# Designing a nanobody against a phage gp6-like connector

The target is a phage gp6-like head-tail connector protein from bacteria, possibly just one domain of it. Its binding site is mostly helical, mixing aromatic and acidic side chains.

Target sequence: MMYTIEQARNILRVDGSDNDEQITALVSAIPDYLTETTGYKAKDGVFSPVALTAGRFILWQWYYGENSDVDKVQRVIDCLLKALPAERAVNES

Starting nanobody: QLQLVESGGGLVQAGGSMRLSCAASRNIISYVMGWHRQAPGKQRELVAKIFVRSTEYADSVKGRFTISRDNTKNTVYLQMNSLKVEDTAVYYCAASYPGGTSAYWGQGTQVTVSS

Predicted structure:
Amino acid sequence: MMYTIEQARNILRVDGSDNDEQITALVSAIPDYLTETTGYKAKDGVFSPVALTAGRFILWQWYYGENSDVDKVQRVIDCLLKALPAERAVNES
Amino acid sequence: QLQLVESGGGLVQAGGSMRLSCAASRNIISYVMGWHRQAPGKQRELVAKIFVRSTEYADSVKGRFTISRDNTKNTVYLQMNSLKVEDTAVYYCAASYPGGTSAYWGQGTQVTVSS
Repeated sequence: MMYTIEQARNILRVDGSDNDEQITALVSAIPDYLTETTGYKAKDGVFSPVALTAGRFILWQWYYGENSDVDKVQRVIDCLLKALPAERAVNES
Repeated sequence: QLQLVESGGGLVQAGGSMRLSCAASRNIISYVMGWHRQAPGKQRELVAKIFVRSTEYADSVKGRFTISRDNTKNTVYLQMNSLKVEDTAVYYCAASYPGGTSAYWGQGTQVTVSS
């Protein structure tokens, strides 16, 4: 539930529903990846802005594989993951 | 650019246990990591794979083999219990992105199960 299927298609620049099964499987794995790499967990199913931004790049890398400009995308992901623990308190007000 | 080196193979009696290791040259978190095996004269087959927290096993090894990983050591393991003669094969470690079309492969490690 991190992204709707329409949001995920837009992130990936994909038209139509032919890849929905694969896209849904990848989106479903992103929360566990964030937890494994940073300990981050969404509060009551709500993802922070940094987590949502990281998720977009993670989805792109996973979907396009070797065609994703792997080294650049990984550097962006790494930077966002480092910021993530500090960001998750943003909704406490 | 990702290098994979398998180790831990050898000779073991049927009913025994063995653990294979696959050391990666860099972080493996975003890869689908898998163990495949190839017996002489047969096609290479998937044994087990792991992606994030999801695991899958070939029916022939379910309940006997366990795939796991240690991301701090960039290492994937295959714990093989209750070994059978038909488990004799060269075991290969593989890595790929989920949406990728190609994989990195190790050189393989021989596992021989004697009766």

All structures here are predicted, and every verdict on binding is computed from their interfaces rather than measured. Numbering runs sequentially along each chain, without an antibody scheme. Each trial makes substitutions in the template, the best nanobody so far.

## I29→N + S30→F + V52→F

Binder I29 rests on target Y33 and T37, S30 hydrogen-bonds to target Y33 and Q61, and V52 nestles against target D32, Y33 and W62. Is predicted binding up, down or flat after these substitutions?

Result: Down, sharply. No reliable pose emerges, perhaps because two added rings crowd the interface.

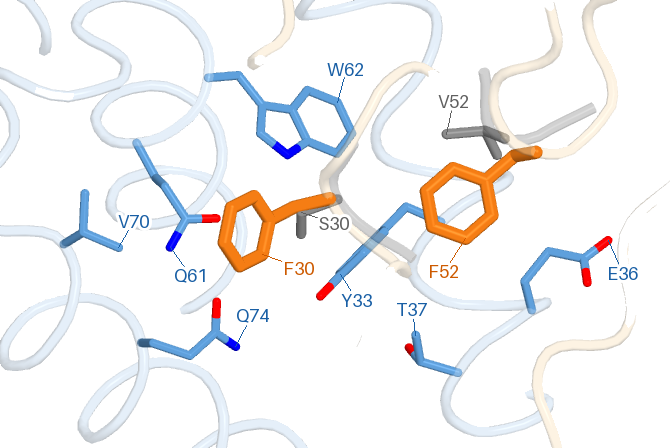
S30→F + V52→F overlaid on the template's pose near target Y33, Q61 and W62, with old side chains gray, new ones orange and target residues blue. These views use one predicted model apiece and draw its polar contacts as dashes; a bond that most other predictions lack is treated as absent in the text.

## E56→D + G100→A + T101→S

Binder E56 has no steady contact, G100 grazes target G65 and E66, and T101 hydrogen-bonds to that glutamate. Would this trial be a step backward?

Result: Yes, predicted binding worsens. Binder S101 lets go of target E66, and S30 loses target Q61. Those missing hydrogen bonds may explain the decline.

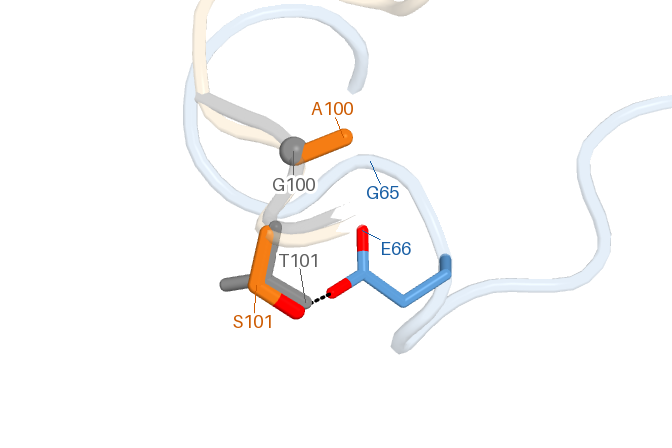
G100→A + T101→S beside target G65 and E66.

## F51→E + Y97→R

Binder F51 leans on target W62, and Y97 on target Q61, G65 and V70. Would skipping this pair mean missing a better binder?

Result: No, predicted binding falls steeply. The nanobody cannot be placed confidently; trading two rings for charges probably removes useful nonpolar contact.

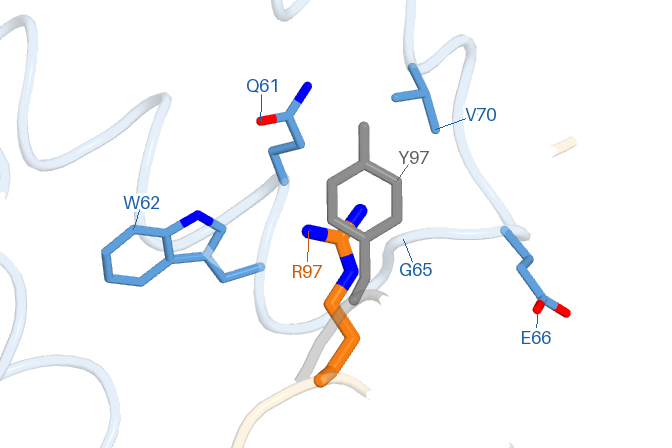
Y97→R near target Q61, G65 and V70.

## S30→V + V52→Y

Binder S30 offers a hydroxyl to target Y33 and Q61, while V52 adjoins target D32, Y33 and W62. Up, down or flat?

Result: Far down in predicted binding, with no dependable pose. Valine lacks the hydroxyl, and tyrosine may be too bulky.

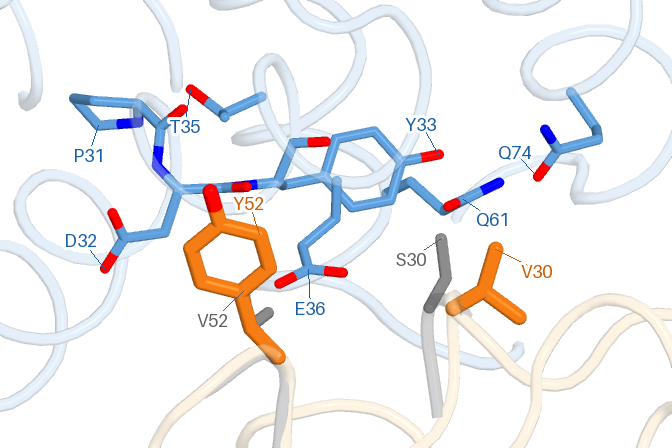
S30→V + V52→Y overlaid on the template's pose near target D32, Y33 and Q61.

## S30→R + Y97→S

Binder S30 bonds to target Y33 and Q61, and Y97 covers target Q61, G65 and V70. Does replacing both set the binder back?

Result: Yes, modelled binding weakens. R30 still bonds to target Q61, but S97 only skims target G65 and E66. Although binder G99 gains a bond to target Q22, contacts with target D32, W62 and E66 are lost, suggesting a disturbed fit.

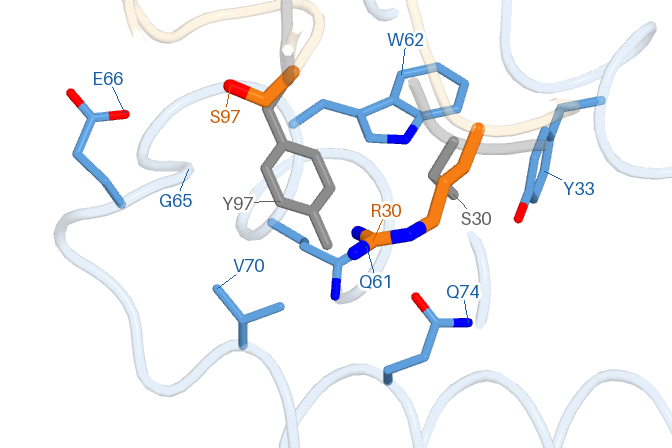
S30→R + Y97→S among target Y33, Q61, G65 and V70.

## I29→L + Y97→F + G99→M

Binder I29 touches target Y33 and T37, Y97 meets target Q61, G65 and V70, and G99 shares a backbone hydrogen bond with target W62. Would dropping this trio cost us a better binder?

Result: Yes, it is predicted to bind better and becomes the template. L29 keeps target Y33, F97 keeps tyrosine's partners, and M99 reaches target Q22 and Y63. Methionine's flexible, nonpolar chain plausibly outweighs the hydrogen bonds lost at binder positions 30, 99 and 101, though its contribution is not isolated.

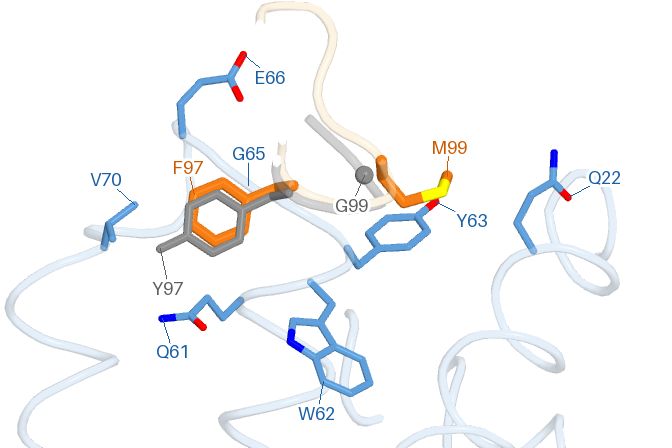
Y97→F + G99→M near target Q22, Q61, Y63 and V70.

## V52→Y + F97→H

Binder V52 sits against target D32, Y33 and W62, and F97 against target Q61, G65 and V70. Does predicted binding rise, fall or hold?

Result: It falls a long way, leaving no trustworthy pose. Crowding at position 52 is one possibility, and histidine may contribute.

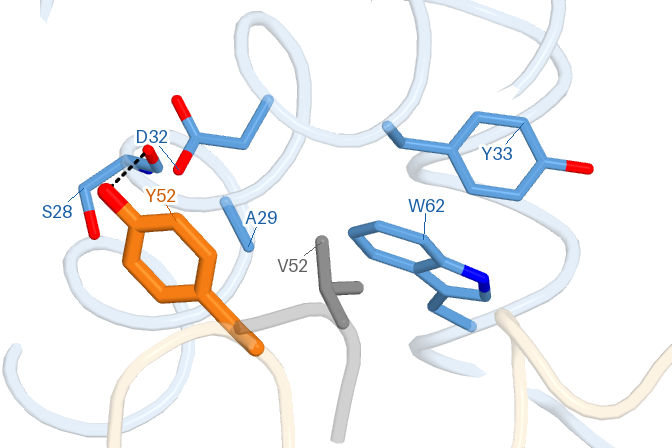
V52→Y beside target D32, Y33 and W62.

## R53→S + G100→A

Binder R53 forms salt bridges with target D32 and E36, while G100 brushes target E66. Would these substitutions be a step backward?

Result: No, a predicted step forward, and our new template. S53 hydrogen-bonds to target D32, and A100 has no steady contact. Binder M99 gains target L26, while Y104 touches and bonds to target E66. Salt bridges exposed to water often contribute little, so these gains may more than replace them.

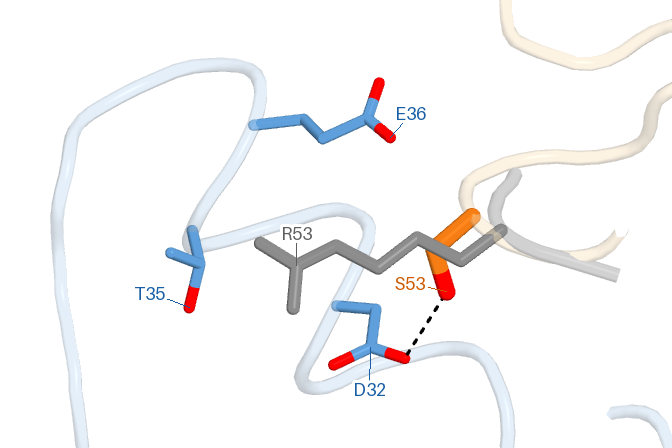
R53→S beside target D32, T35 and E36.

## S53→R + M99→S

Binder S53 bonds to target D32, and M99 lies across target Q22, L26 and Y63. Would passing over this pair forfeit an improvement?

Result: No, computed binding declines greatly. R53 restores both salt bridges and S99 hydrogen-bonds to target Q22 and W62, but position 99 loses target L26 and binder V52 loses target Y33. The added polar bonds apparently cannot replace that packing.

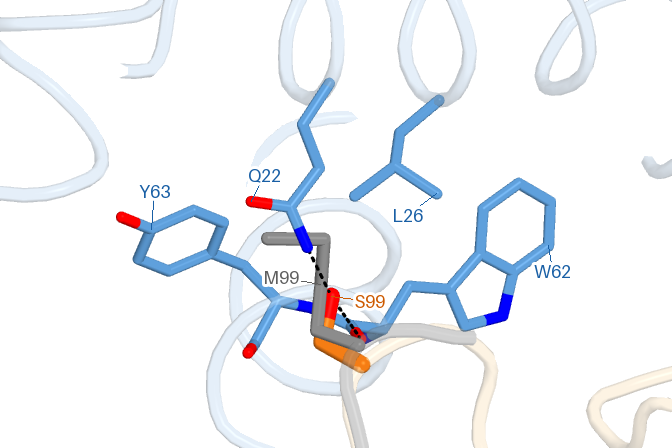
M99→S among target Q22, L26, W62 and Y63.

## R26→E + F97→R

Binder R26 forms a salt bridge with target D71, and F97 contacts target Q61, G65, E66 and V70. Up, down or flat?

Result: About flat in predicted binding, so the template stays. The bridge disappears, R97 merely grazes target V70, and bonds to target Q61 and E66 go. New contacts may compensate: binder L29 reaches target E36, and F51 reaches target L26 and A29.

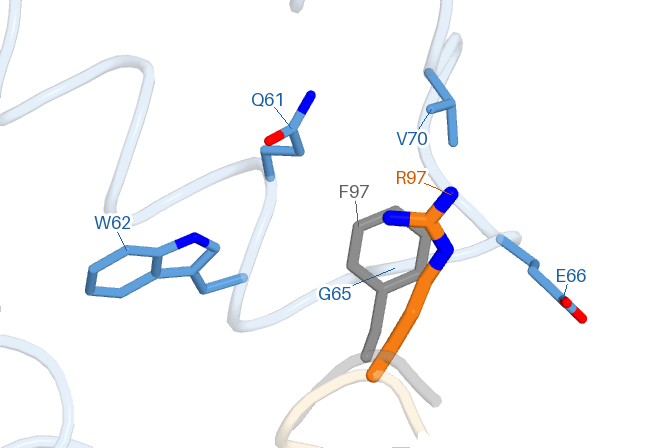
F97→R near target Q61, E66 and V70.

## V52→Y + M99→V

Binder V52 fits against target D32, Y33 and W62, while M99 spans target Q22, L26 and Y63. Would this trial lose ground?

Result: Yes, predicted binding is much worse. Y52 trades target Y33 for A29, V99 retains only target Y63, and binder R26 and S53 lose their partners. The larger ring probably shifts the fit, while valine lacks methionine's reach.

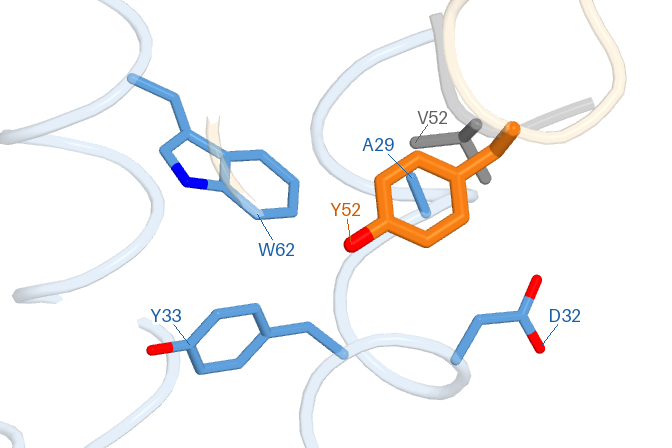
V52→Y near target A29, D32, Y33 and W62, with the template overlaid on the new pose.

## S30→K + F51→S

Binder S30 now hydrogen-bonds to target Q61 and W62, and F51 rests on that tryptophan. If we discard this pair, do we miss a better binder?

Result: No, expected binding drops heavily, and the pose is uncertain. Lysine may suit serine's short-range bonds poorly, and serine cannot supply a ring's surface.

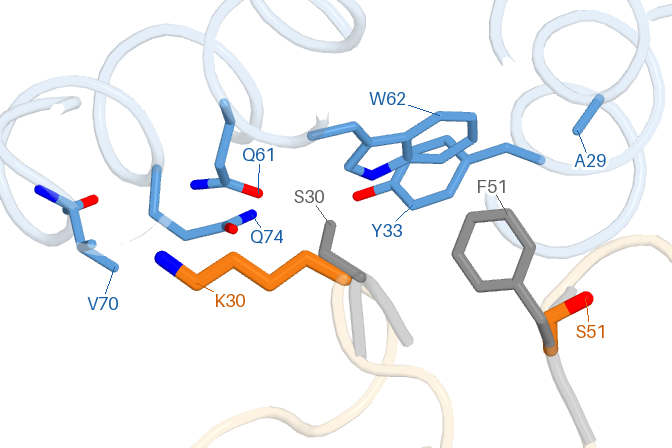
S30→K + F51→S overlaid on the template's pose near target Y33, Q61 and W62.

## V52→N + Y104→R

Binder V52 touches target D32, Y33 and W62, and Y104 lies against target E66, bonding to it. Does predicted binding go up, go down or stay flat?

Result: Far down. N52 bonds to the backbone of target A29 but gives up valine's packing. R104 finds no steady partner, despite target E66's opposite charge. Both losses probably matter.

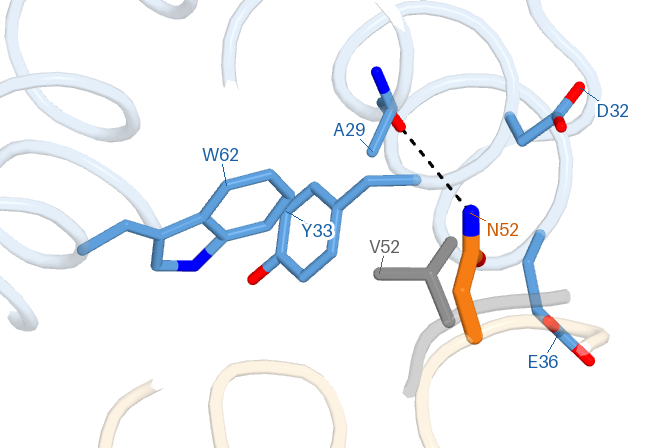
V52→N among target A29, D32, Y33 and W62.

## L29→V + F51→D + S53→T

Binder L29, F51 and S53 engage target Y33, W62 and D32, respectively. Is changing all three a step backward?

Result: Yes, a large one in predicted binding, with no convincing pose. Aspartate seems a poor replacement for a ring at an already acidic site, though the other substitutions may share responsibility.

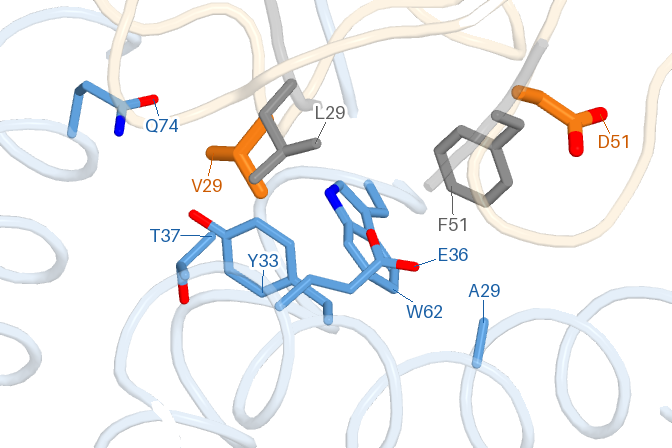
L29→V + F51→D near target Y33, E36 and W62.

## S30→T + F51→Y

Binder S30 bonds to target Q61 and W62, and F51 presses against the latter. Would leaving this pair out mean missing a gain?

Result: No, modelled binding is far weaker. Adding just a methyl and a hydroxyl leaves the placement unresolved, suggesting little tolerance at one or both positions.

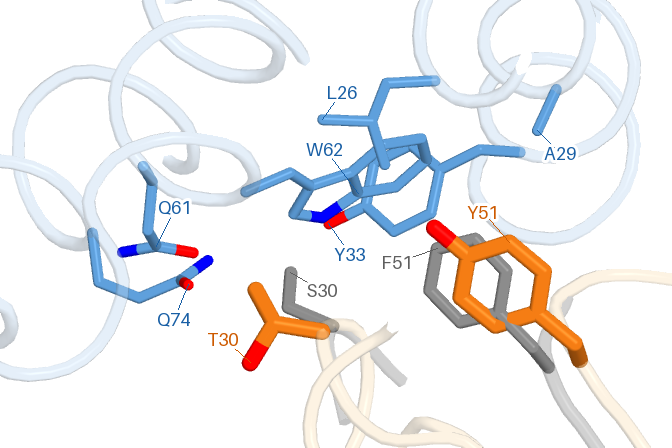
S30→T + F51→Y near target L26, Y33, Q61 and W62.

## L29→N + V52→Q

Binder L29 and V52 share target Y33, and V52 also meets target D32 and W62. Up, down or flat?

Result: Predicted binding is down. N29 keeps target Y33, and Q52 touches target A29, Y33 and W62, but binder positions 52 and 53 stop packing against target D32. Partly burying two polar amides may also carry a cost.

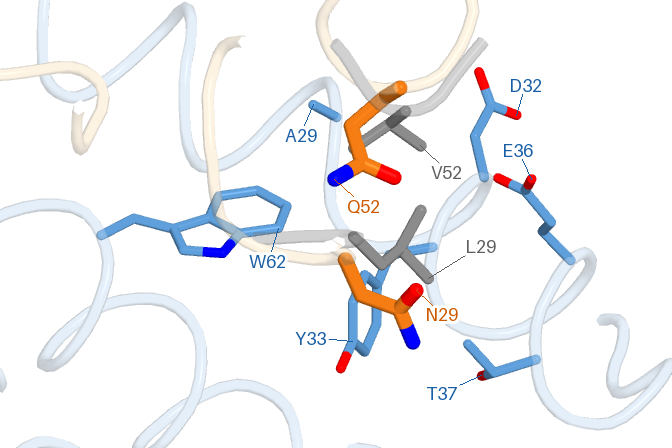
L29→N + V52→Q among target A29, D32, Y33 and W62.

## I28→T + M33→V

Binder I28 and M33, both in CDR1, make no steady target contact. Would setting this pair aside mean missing a better binder?

Result: Yes, it is predicted to bind better and becomes the template. Neither new residue steadily touches the target, and binder R69 loses a salt bridge with target E36, so the contacts do not explain the gain.

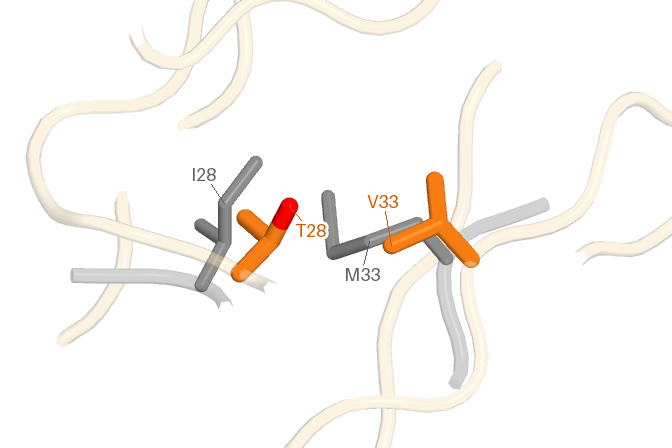
I28→T + M33→V, with no target residue close enough to draw.

## What this target wants from a binder

The best design carries I28→T + I29→L + M33→V + R53→S + Y97→F + G99→M + G100→A. It is predicted to bind far better than the starting nanobody, with a confidently modelled interface.

Final sequence: QLQLVESGGGLVQAGGSMRLSCAASRNTLSYVVGWHRQAPGKQRELVAKIFVSSTEYADSVKGRFTISRDNTKNTVYLQMNSLKVEDTAVYYCAASFPMATSAYWGQGTQVTVSS

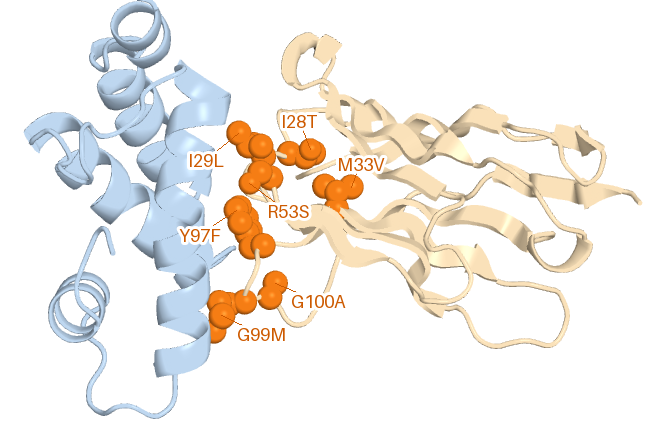
The final complex, with the target pale blue, the binder pale orange and side chains that differ from the start as orange spheres.

Because substitutions always come in groups here, preferences at single positions remain inferences. Around target Y33, Q61 and W62, the predictions favor a close fit from CDR1 and CDR2: nonpolar L29, small hydrogen-bonding S30, aromatic F51 and compact V52. Binder S53 serves target D32 without needing a charge.

In CDR3, they favor P98 against target L26 and W62, a long nonpolar M99 across target Q22, L26 and Y63, and Y104 bonding to target E66. Binder F97 and the salt bridge from R26 to target D71 seem more negotiable, since replacing both changes little.

The predictions disfavor enlarging or branching binder S30, making F51 more polar, putting rings or amides at position 52, and shortening M99. Although the site is acidic, no trial that introduces arginine or lysine improves predicted binding; preserving the packing around the target's aromatic residues appears to matter more.